# Side-chain replacements in a nanobody against an mRNA interferase

The target is an mRNA interferase from an unclassified member of the Mycoplasmatales, and its sequence may represent just one domain. The site combines helical residues with loops, including the N-terminal segment.

Target: MTEKLIRRGEVFWVDLPDSKGRELKEIHPCLVISNDRQNLFSPLITVMPITSLKAGDKIFPFQIFIQLKKESVILVDQIQTIDREKFLDRIAKVSEEIMEKVEKSLHITLSLKN

Starting nanobody: QVKLEESGGGLVQAGGSLRLSCAASGRTFGNDDAGWFRQTPGKERELVAAILGITGSTHYADSVKGRFTISRDNAKSTVYLQMNSLKPEDTAVYYCAADSEEEEVVYWGPGTQVTVSS

This is the structural model for those sequences.
Amino acid sequence: MTEKLIRRGEVFWVDLPDSKGRELKEIHPCLVISNDRQNLFSPLITVMPITSLKAGDKIFPFQIFIQLKKESVILVDQIQTIDREKFLDRIAKVSEEIMEKVEKSLHITLSLKN
Amino acid sequence: QVKLEESGGGLVQAGGSLRLSCAASGRTFGNDDAGWFRQTPGKERELVAAILGITGSTHYADSVKGRFTISRDNAKSTVYLQMNSLKPEDTAVYYCAADSEEEEVVYWGPGTQVTVSS
């Protein structure tokens, strides 16, 4: 397994910590949102998890639809900072259009002005 | 403009050591982030070790922890990578990089070959 450069807008499998602090961890697809200059040198990368969209699920305004192997949503409100050594395989790179939607949703989620 | 140049690469037997140097000319490293990356043919460049700007904190790829040490000498505008207990898997072109926060750009050196024979 070769380590790869991690870039904003890429989706990776990431070994995420359990939110309850359990010893068992889950591997989960995550969108990289930190900037590339920081991604190059930092031990920590900022991500948003991606989860599968089940039939009948509603997509909230802060969720962004994305088509991976399954219909999925980006969970903009679940921002995490993860050690770069927890990053596994690259899955995809999202479009600039999707990243613009992510930025807008982040402004709403964090109550940013401008 | 910053120019980076690596030196100290070469051929070494497994278990051996090398010390890479990355000298900056033009602007100094100062409080810029810097690091060593490596690349084998057909693969993407990967982070090996980084030293963070003002704090001087270091971090390493899991594959080199305990064997490699990054350090910086600001008086000489030089970043070092001490590589011990080398393995054939460490064979790659090693690149130095530095982030210029002032110019908002990353500078790269041309690379130096490290070859570890078994």

Residues are numbered sequentially along each chain, without an antibody scheme. All structures and binding effects here are computed predictions, and none has been measured.

In the starting model, the target's Phe41 is surrounded by the binder's Asp33, Phe37, Ala50, Leu52, Ala97, Asp99 and Val106. Nearby, the target's Leu40 meets the binder's framework and its Arg37 forms a salt bridge with CDR3. Each mutant is compared with its parent, the best design so far.

Mutant 1. Leu52Gln, in CDR2, is predicted to be advantageous. Leucine simply rests against the target's Phe41, whereas glutamine hydrogen-bonds to that residue's backbone and touches Pro43. The binder's Leu47 and Asp62 also gain hydrogen bonds to the backbone of the target's Glu3 and Met1. A polar side chain seems to suit the exposed backbone here, and this mutant becomes the parent.

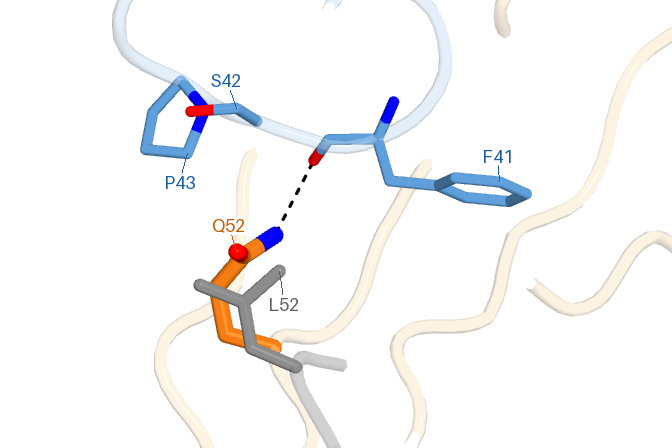
Leu52Gln beside the target's Phe41, Ser42 and Pro43, with the old side chain gray, the new one orange and the target's residues blue. Only one of the repeated predictions is pictured each time, with dashes for its possible hydrogen bonds; the description keeps to bonds found in a majority of the models.

Mutant 2. With His59Lys, Ala98Tyr and Glu101Arg, the modelled interaction gets much weaker. In the parent, His59 hydrogen-bonds to the target's Phe41 backbone, Ala98 grazes Phe41 and Glu101 pairs with Arg37. The mutant cannot be placed reliably. Added positive charge near a target arginine and added bulk near Phe41 are both plausible causes.

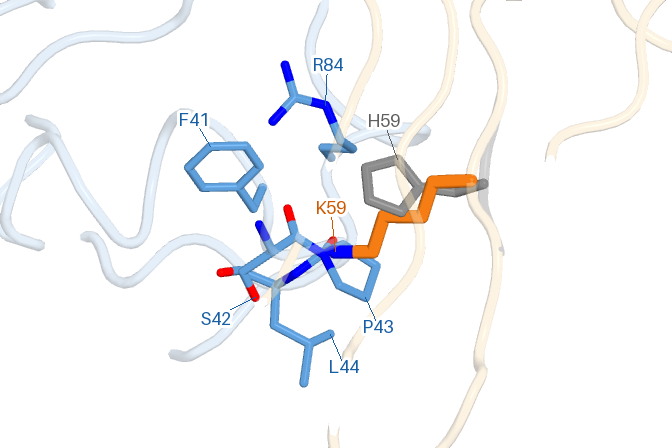
His59Lys overlaid on the parent's pose, near the target's Phe41, Ser42, Pro43 and Arg84.

Mutant 3. Gln52Leu with Val105Ala is predicted to be damaging. Leucine returns to nonpolar contact with the target's Phe41 and gives up the hydrogen bond, while CDR3 position 105 only skims Arg37 with either side chain. The bonds to the target's Met1 and Glu3 go too. This largely mirrors mutant 1, which points to the reversion.

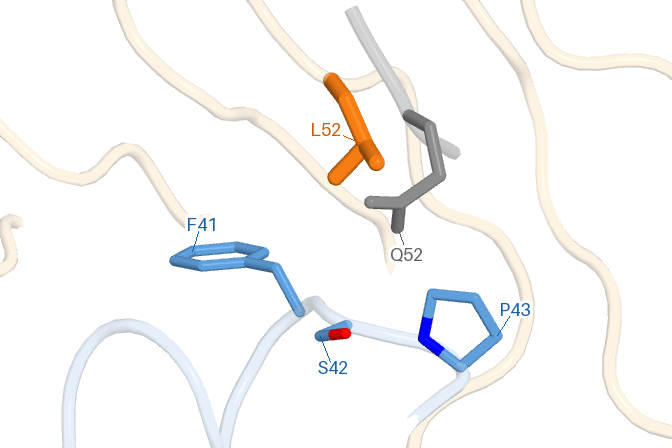
Gln52Leu next to the target's Phe41, Ser42 and Pro43.

Mutant 4. Ala97Leu and Ala98Gly, at the base of CDR3, greatly weaken the modelled interaction. Ala97 lies against the target's Phe41, with Ala98 at its fringe, and the mutant has no dependable docking geometry. Leucine may fill space the ring needs, or glycine may loosen the loop.

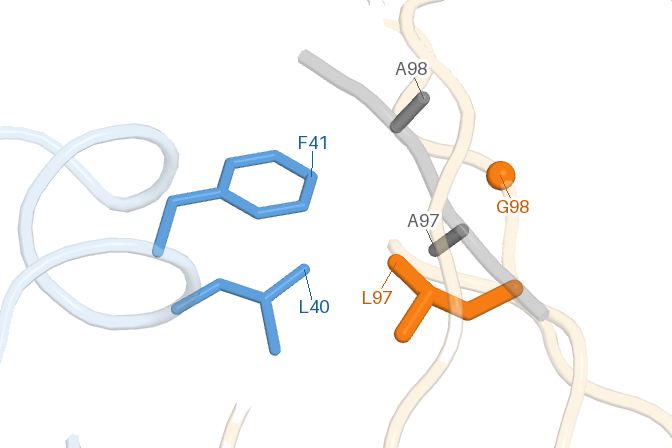
Ala97Leu and Ala98Gly with the target's Leu40 and Phe41.

Mutant 5. The modelled interaction gets weaker with Gln52Met. Methionine only brushes the target's Phe41 and Ser42, and the hydrogen bonds to Phe41, Met1 and Glu3 disappear. Since methionine is close to glutamine in size, this single replacement suggests that the amide is what matters.

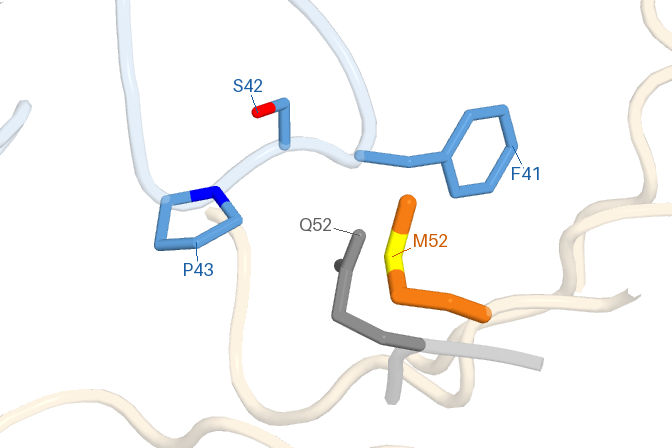
Gln52Met beside the target's Phe41, Ser42 and Pro43.

Mutant 6. Gly35Ala with Asp99Thr is predicted to be very damaging. Gly35 sits just within reach of the target's Phe41, while Asp99 touches that ring and forms a salt bridge with Arg37. No trustworthy complex emerges. Threonine cannot supply the charge, and a methyl group at 35 might crowd the ring.

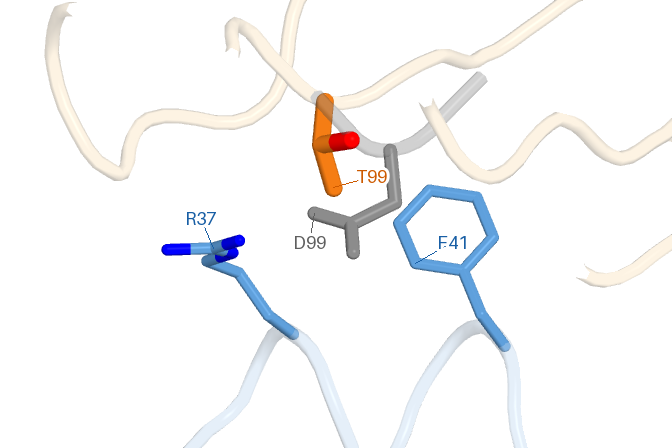
Asp99Thr with the target's Arg37 and Phe41.

Mutant 7. Combining Ala98Ser, Asp99Leu and Glu104Asp makes the modelled interaction far weaker, and the binder's position becomes uncertain. In the parent, Ala98 and Glu104 have only marginal contact with the target's Phe41 and Arg37, respectively. Losing Asp99's charge pairing with Arg37 is the natural suspect, although it is not tested alone.

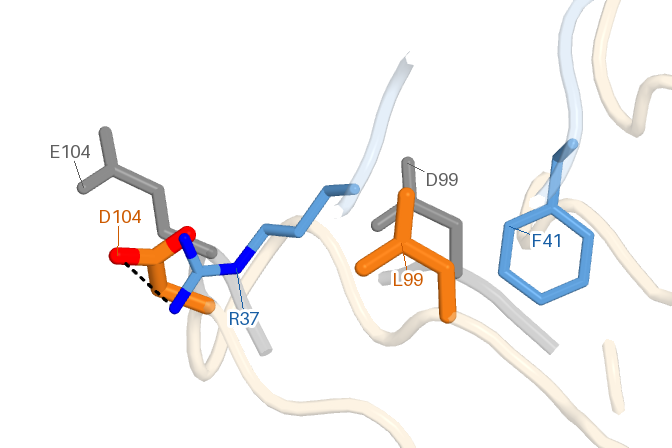
Asp99Leu and Glu104Asp near the target's Arg37 and Phe41.

Mutant 8. Val105Ala is predicted to be tolerated, with essentially no change. Both side chains lie at the edge of the target's Arg37, and a salt bridge from the binder's Glu44 to the target's Arg7 vanishes without evident cost. This supports blaming Gln52Leu in mutant 3. The parent keeps valine.

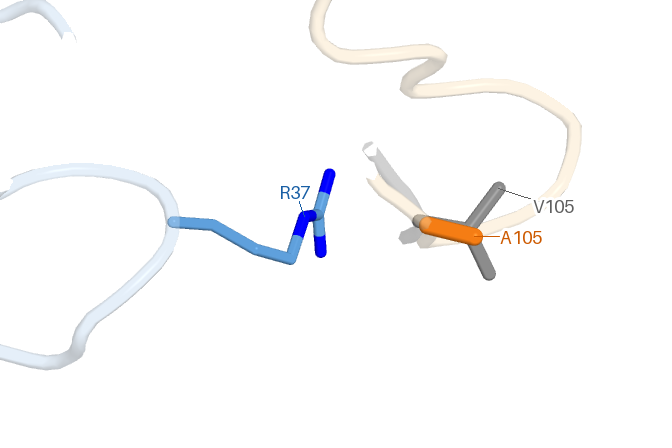
Val105Ala beside the target's Arg37.

Mutant 9. Ala34Val, in CDR1, weakens the modelled interaction. Neither residue has much contact with the target's Phe41, yet the binder's Gln52, Leu47 and Asp62 lose their hydrogen bonds to the target's backbone. The branched side chain may act indirectly, shifting how the binder sits.

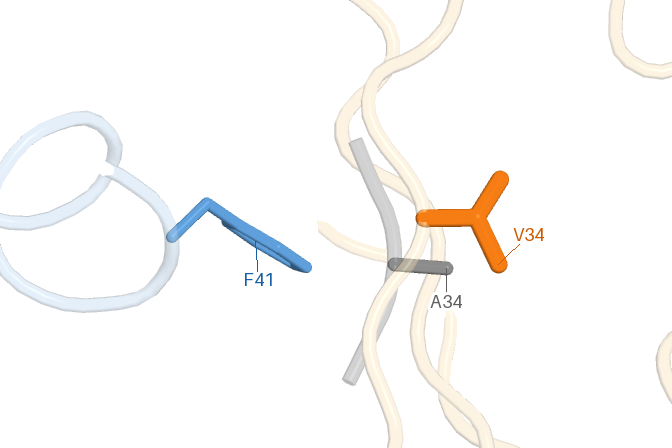
Ala34Val near the target's Phe41.

Mutant 10. Ala34Gly and Glu101Pro together are predicted to be advantageous. Position 34 stays peripheral to the target's Phe41, and proline gives up glutamate's salt bridge with Arg37. The binder's His59 and Asp62 lose hydrogen bonds and Glu44 loses its pairing with the target's Arg7, so contacts do not explain the gain. Glycine may relieve crowding, or proline may steady CDR3. Both pass into the new parent.

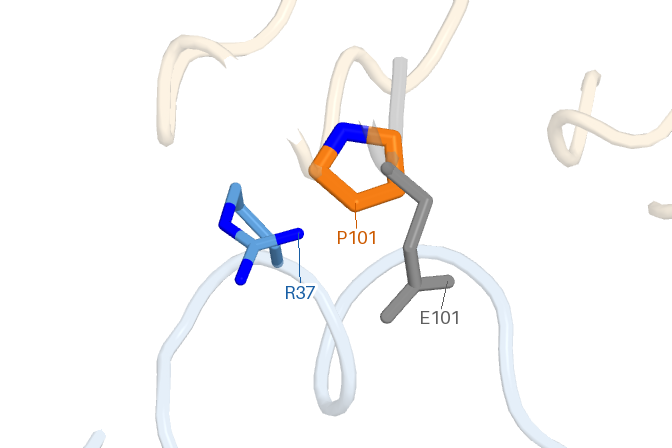
Glu101Pro beside the target's Arg37.

Mutant 11. With Gly35Arg and Pro101Lys, the modelled interaction gets much weaker. The original residues only graze the target's Phe41 and Arg37, respectively, and the mutant has no reliable placement. Long, positive side chains could both obstruct Phe41 and repel Arg37.

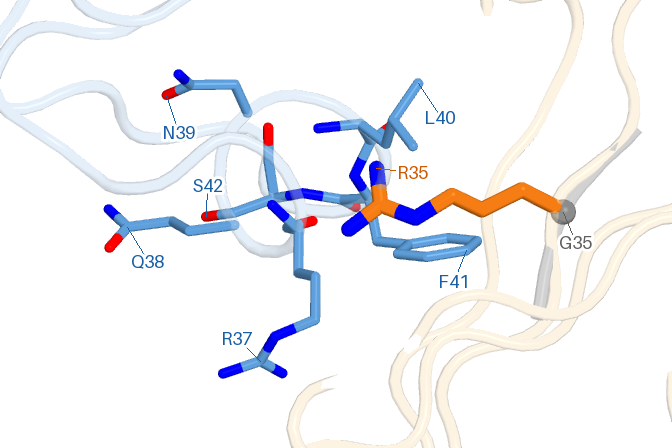
Gly35Arg overlaid on the parent's pose, with the target's Arg37 through Ser42.

Mutant 12. Asp33Leu, Ala50Ser and Glu104Ala are predicted to be very damaging as a set, leaving the complex poorly defined. Asp33 and Ala50 both touch the target's Phe41 in the parent, and Glu104 lies near Arg37. The mutant alters the ring's surroundings and removes negative charge, and these effects cannot be separated.

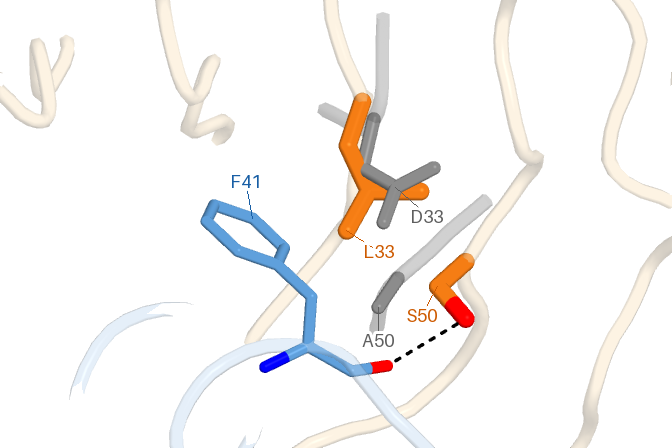
Asp33Leu and Ala50Ser around the target's Phe41.

Mutant 13. The modelled interaction gets weaker with His59Val and Ser100Tyr. Histidine lies against the target's Ser42 and Pro43, whereas valine touches Pro43 and Arg84. Tyrosine makes no lasting contact where serine just reached Arg37. Valine may fit the polar loop less well, or tyrosine may disturb CDR3.

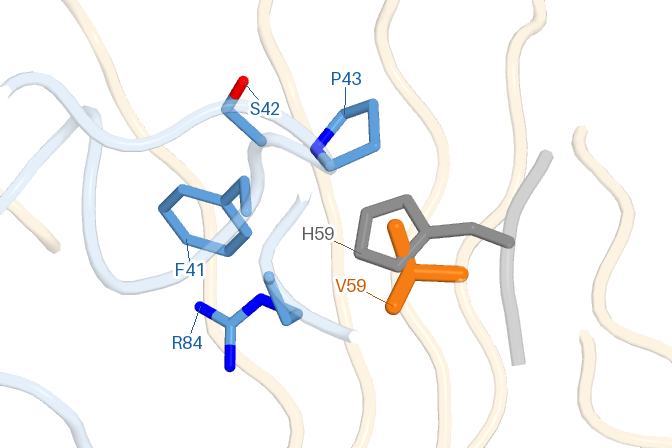
His59Val with the target's Phe41, Ser42, Pro43 and Arg84.

Mutant 14. Gly35Arg with Ala98Pro is predicted to be severely damaging. Both positions border the target's Phe41 in the parent, and the mutant gives no credible arrangement. Arginine again adds bulk where glycine has none, while proline could distort the base of CDR3.

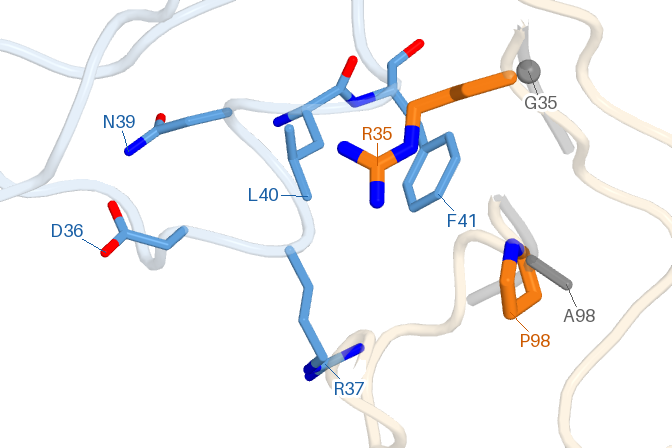
Gly35Arg and Ala98Pro overlaid on the parent's pose, near the target's Arg37, Leu40 and Phe41.

Mutant 15. Gly34Met, Gln52Leu and Glu104Asp make the modelled interaction far weaker. Asp104 gains a salt bridge with the target's Arg37, but Leu52 loses the hydrogen bond to Phe41 and Met34 adds no real contact. The framework also loses contacts with the target's Glu3 and Leu5. The result agrees with the earlier costs of leucine at 52 and bulk at 34.

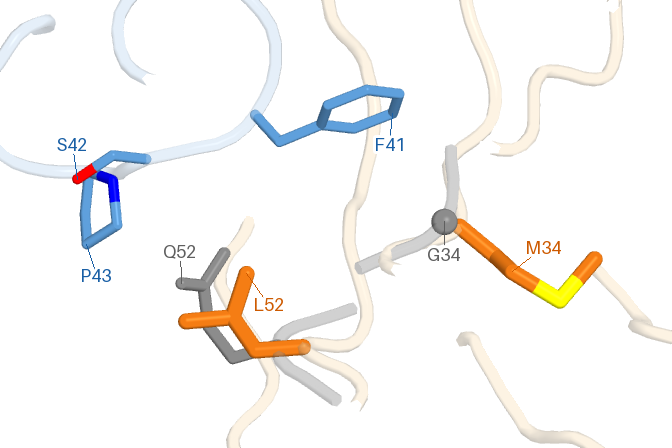
Gln52Leu and Gly34Met near the target's Phe41, Ser42 and Pro43.

Mutant 16. With Asp33Gly, Ile54Ser and Glu104Asp, the modelled interaction gets stronger. Glycine largely withdraws from the target's Phe41, position 54 has no persistent contact before or after, and Asp104 turns a marginal contact with Arg37 into a salt bridge. The binder's Gln52 gains a backbone-to-backbone hydrogen bond with Phe41 and a bond to Ser42, although its Phe37 leaves the ring. Extra room at 33 and better charge pairing may both help, but neither is isolated. This becomes the parent.

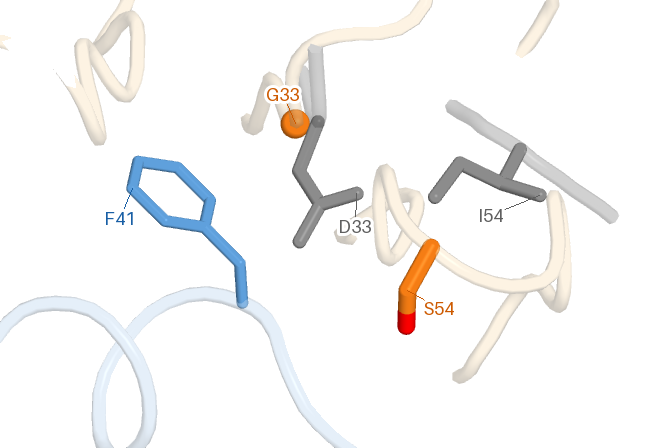
Asp33Gly and Ile54Ser with the target's Phe41.

Mutant 17. Gly33Ser, Ala98Ile and Val106Gly are predicted to be very damaging together. Serine touches the target's Phe41 and isoleucine stays marginal, while glycine abandons valine's contacts with Arg37, Leu40 and Phe41. The binder's Gln52 and Asp104 lose their newly gained bonds. Uncovering the hydrophobic patch probably contributes.

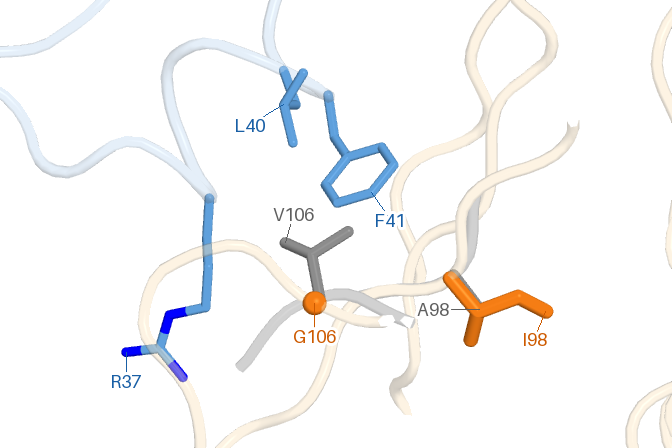
Val106Gly and Ala98Ile with the target's Arg37, Leu40 and Phe41.

Mutant 18. Ala50Phe with Asp99Leu sharply weakens the modelled interaction, and no binding orientation can be trusted. Both original residues touch the target's Phe41, and Asp99 also pairs with Arg37. A second ring may compete for Phe41's space, while leucine removes the charge.

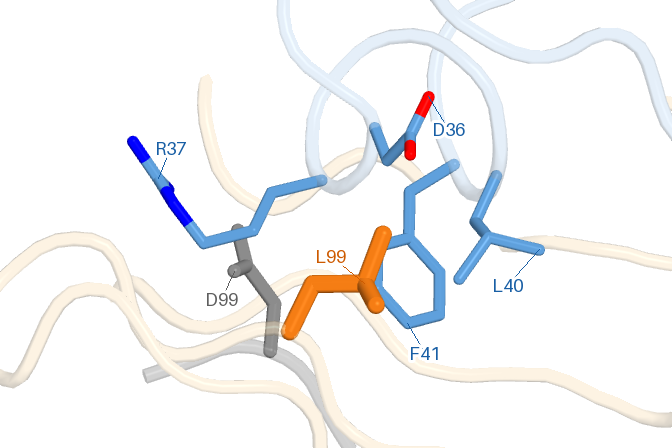
Asp99Leu overlaid on the parent's pose, near the target's Asp36, Arg37, Leu40 and Phe41.

Mutant 19. For Gly33Arg with Val106Thr, the modelled interaction gets much weaker. Arg33 reaches the target's Phe41 and hydrogen-bonds to Gln38, but brings positive charge close to Arg37. Threonine keeps only Phe41 among valine's partners, and framework contacts with the target's Glu3 and Leu5 are lost. Repulsion and poorer nonpolar coverage could each contribute.

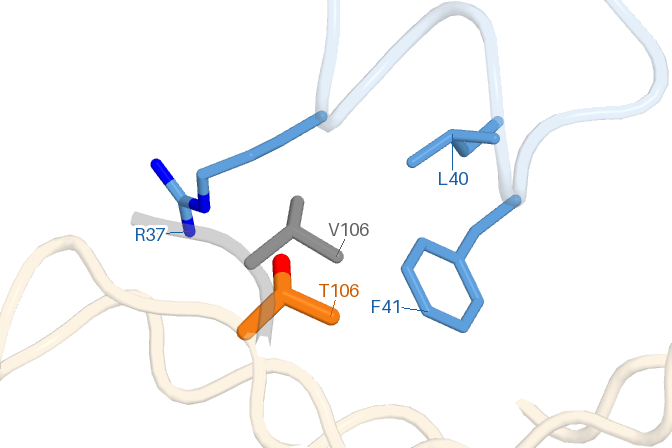
Val106Thr beside the target's Arg37, Leu40 and Phe41.

The best design overall is mutant 16, which carries Asp33Gly, Ala34Gly, Leu52Gln, Ile54Ser, Glu101Pro and Glu104Asp. It is predicted to bind far better than the starting nanobody, and its interface is modelled with confidence.

Final nanobody: QVKLEESGGGLVQAGGSLRLSCAASGRTFGNDGGGWFRQTPGKERELVAAIQGSTGSTHYADSVKGRFTISRDNAKSTVYLQMNSLKPEDTAVYYCAADSPEEDVVYWGPGTQVTVSS

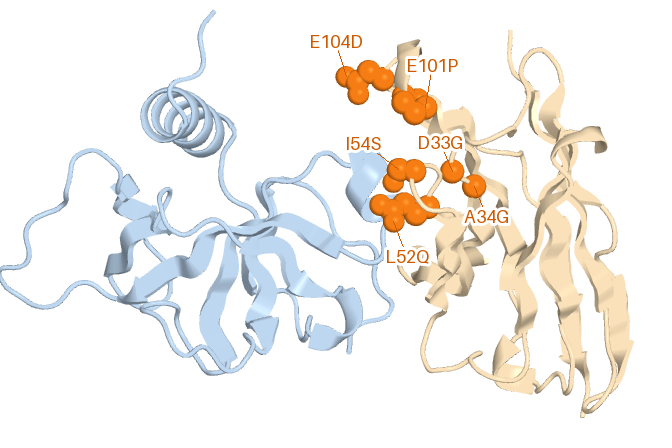
The whole final complex, with the target pale blue, the binder pale orange and the side chains that differ from the start as orange spheres.

The predictions favor a binder that makes room for the target's Phe41 and covers the neighboring Leu40. That means small residues at binder positions 33, 34, 35, 50, 97 and 98, with nonpolar contact from Val106, Phe37 and Trp108. At 52 they favor glutamine, which can hydrogen-bond to the target's Phe41–Ser42 segment, with His59 alongside. Facing the target's Arg37, they favor aspartates at 99 and 104, whereas the acid at 101 appears dispensable and position 105 accepts valine or alanine. The framework completes the interface by contacting the target's N-terminus and forming salt bridges from Glu44 to the target's Arg90 and from Lys65 to its Glu85.

The predictions disfavor leucine or methionine at 52, bulk around Phe41, positive charge near Arg37, and giving up Asp99 or Val106. The preferences at 52 and against valine at 34 rest on single replacements, while most of the others are inferred from combined replacements and are less certain.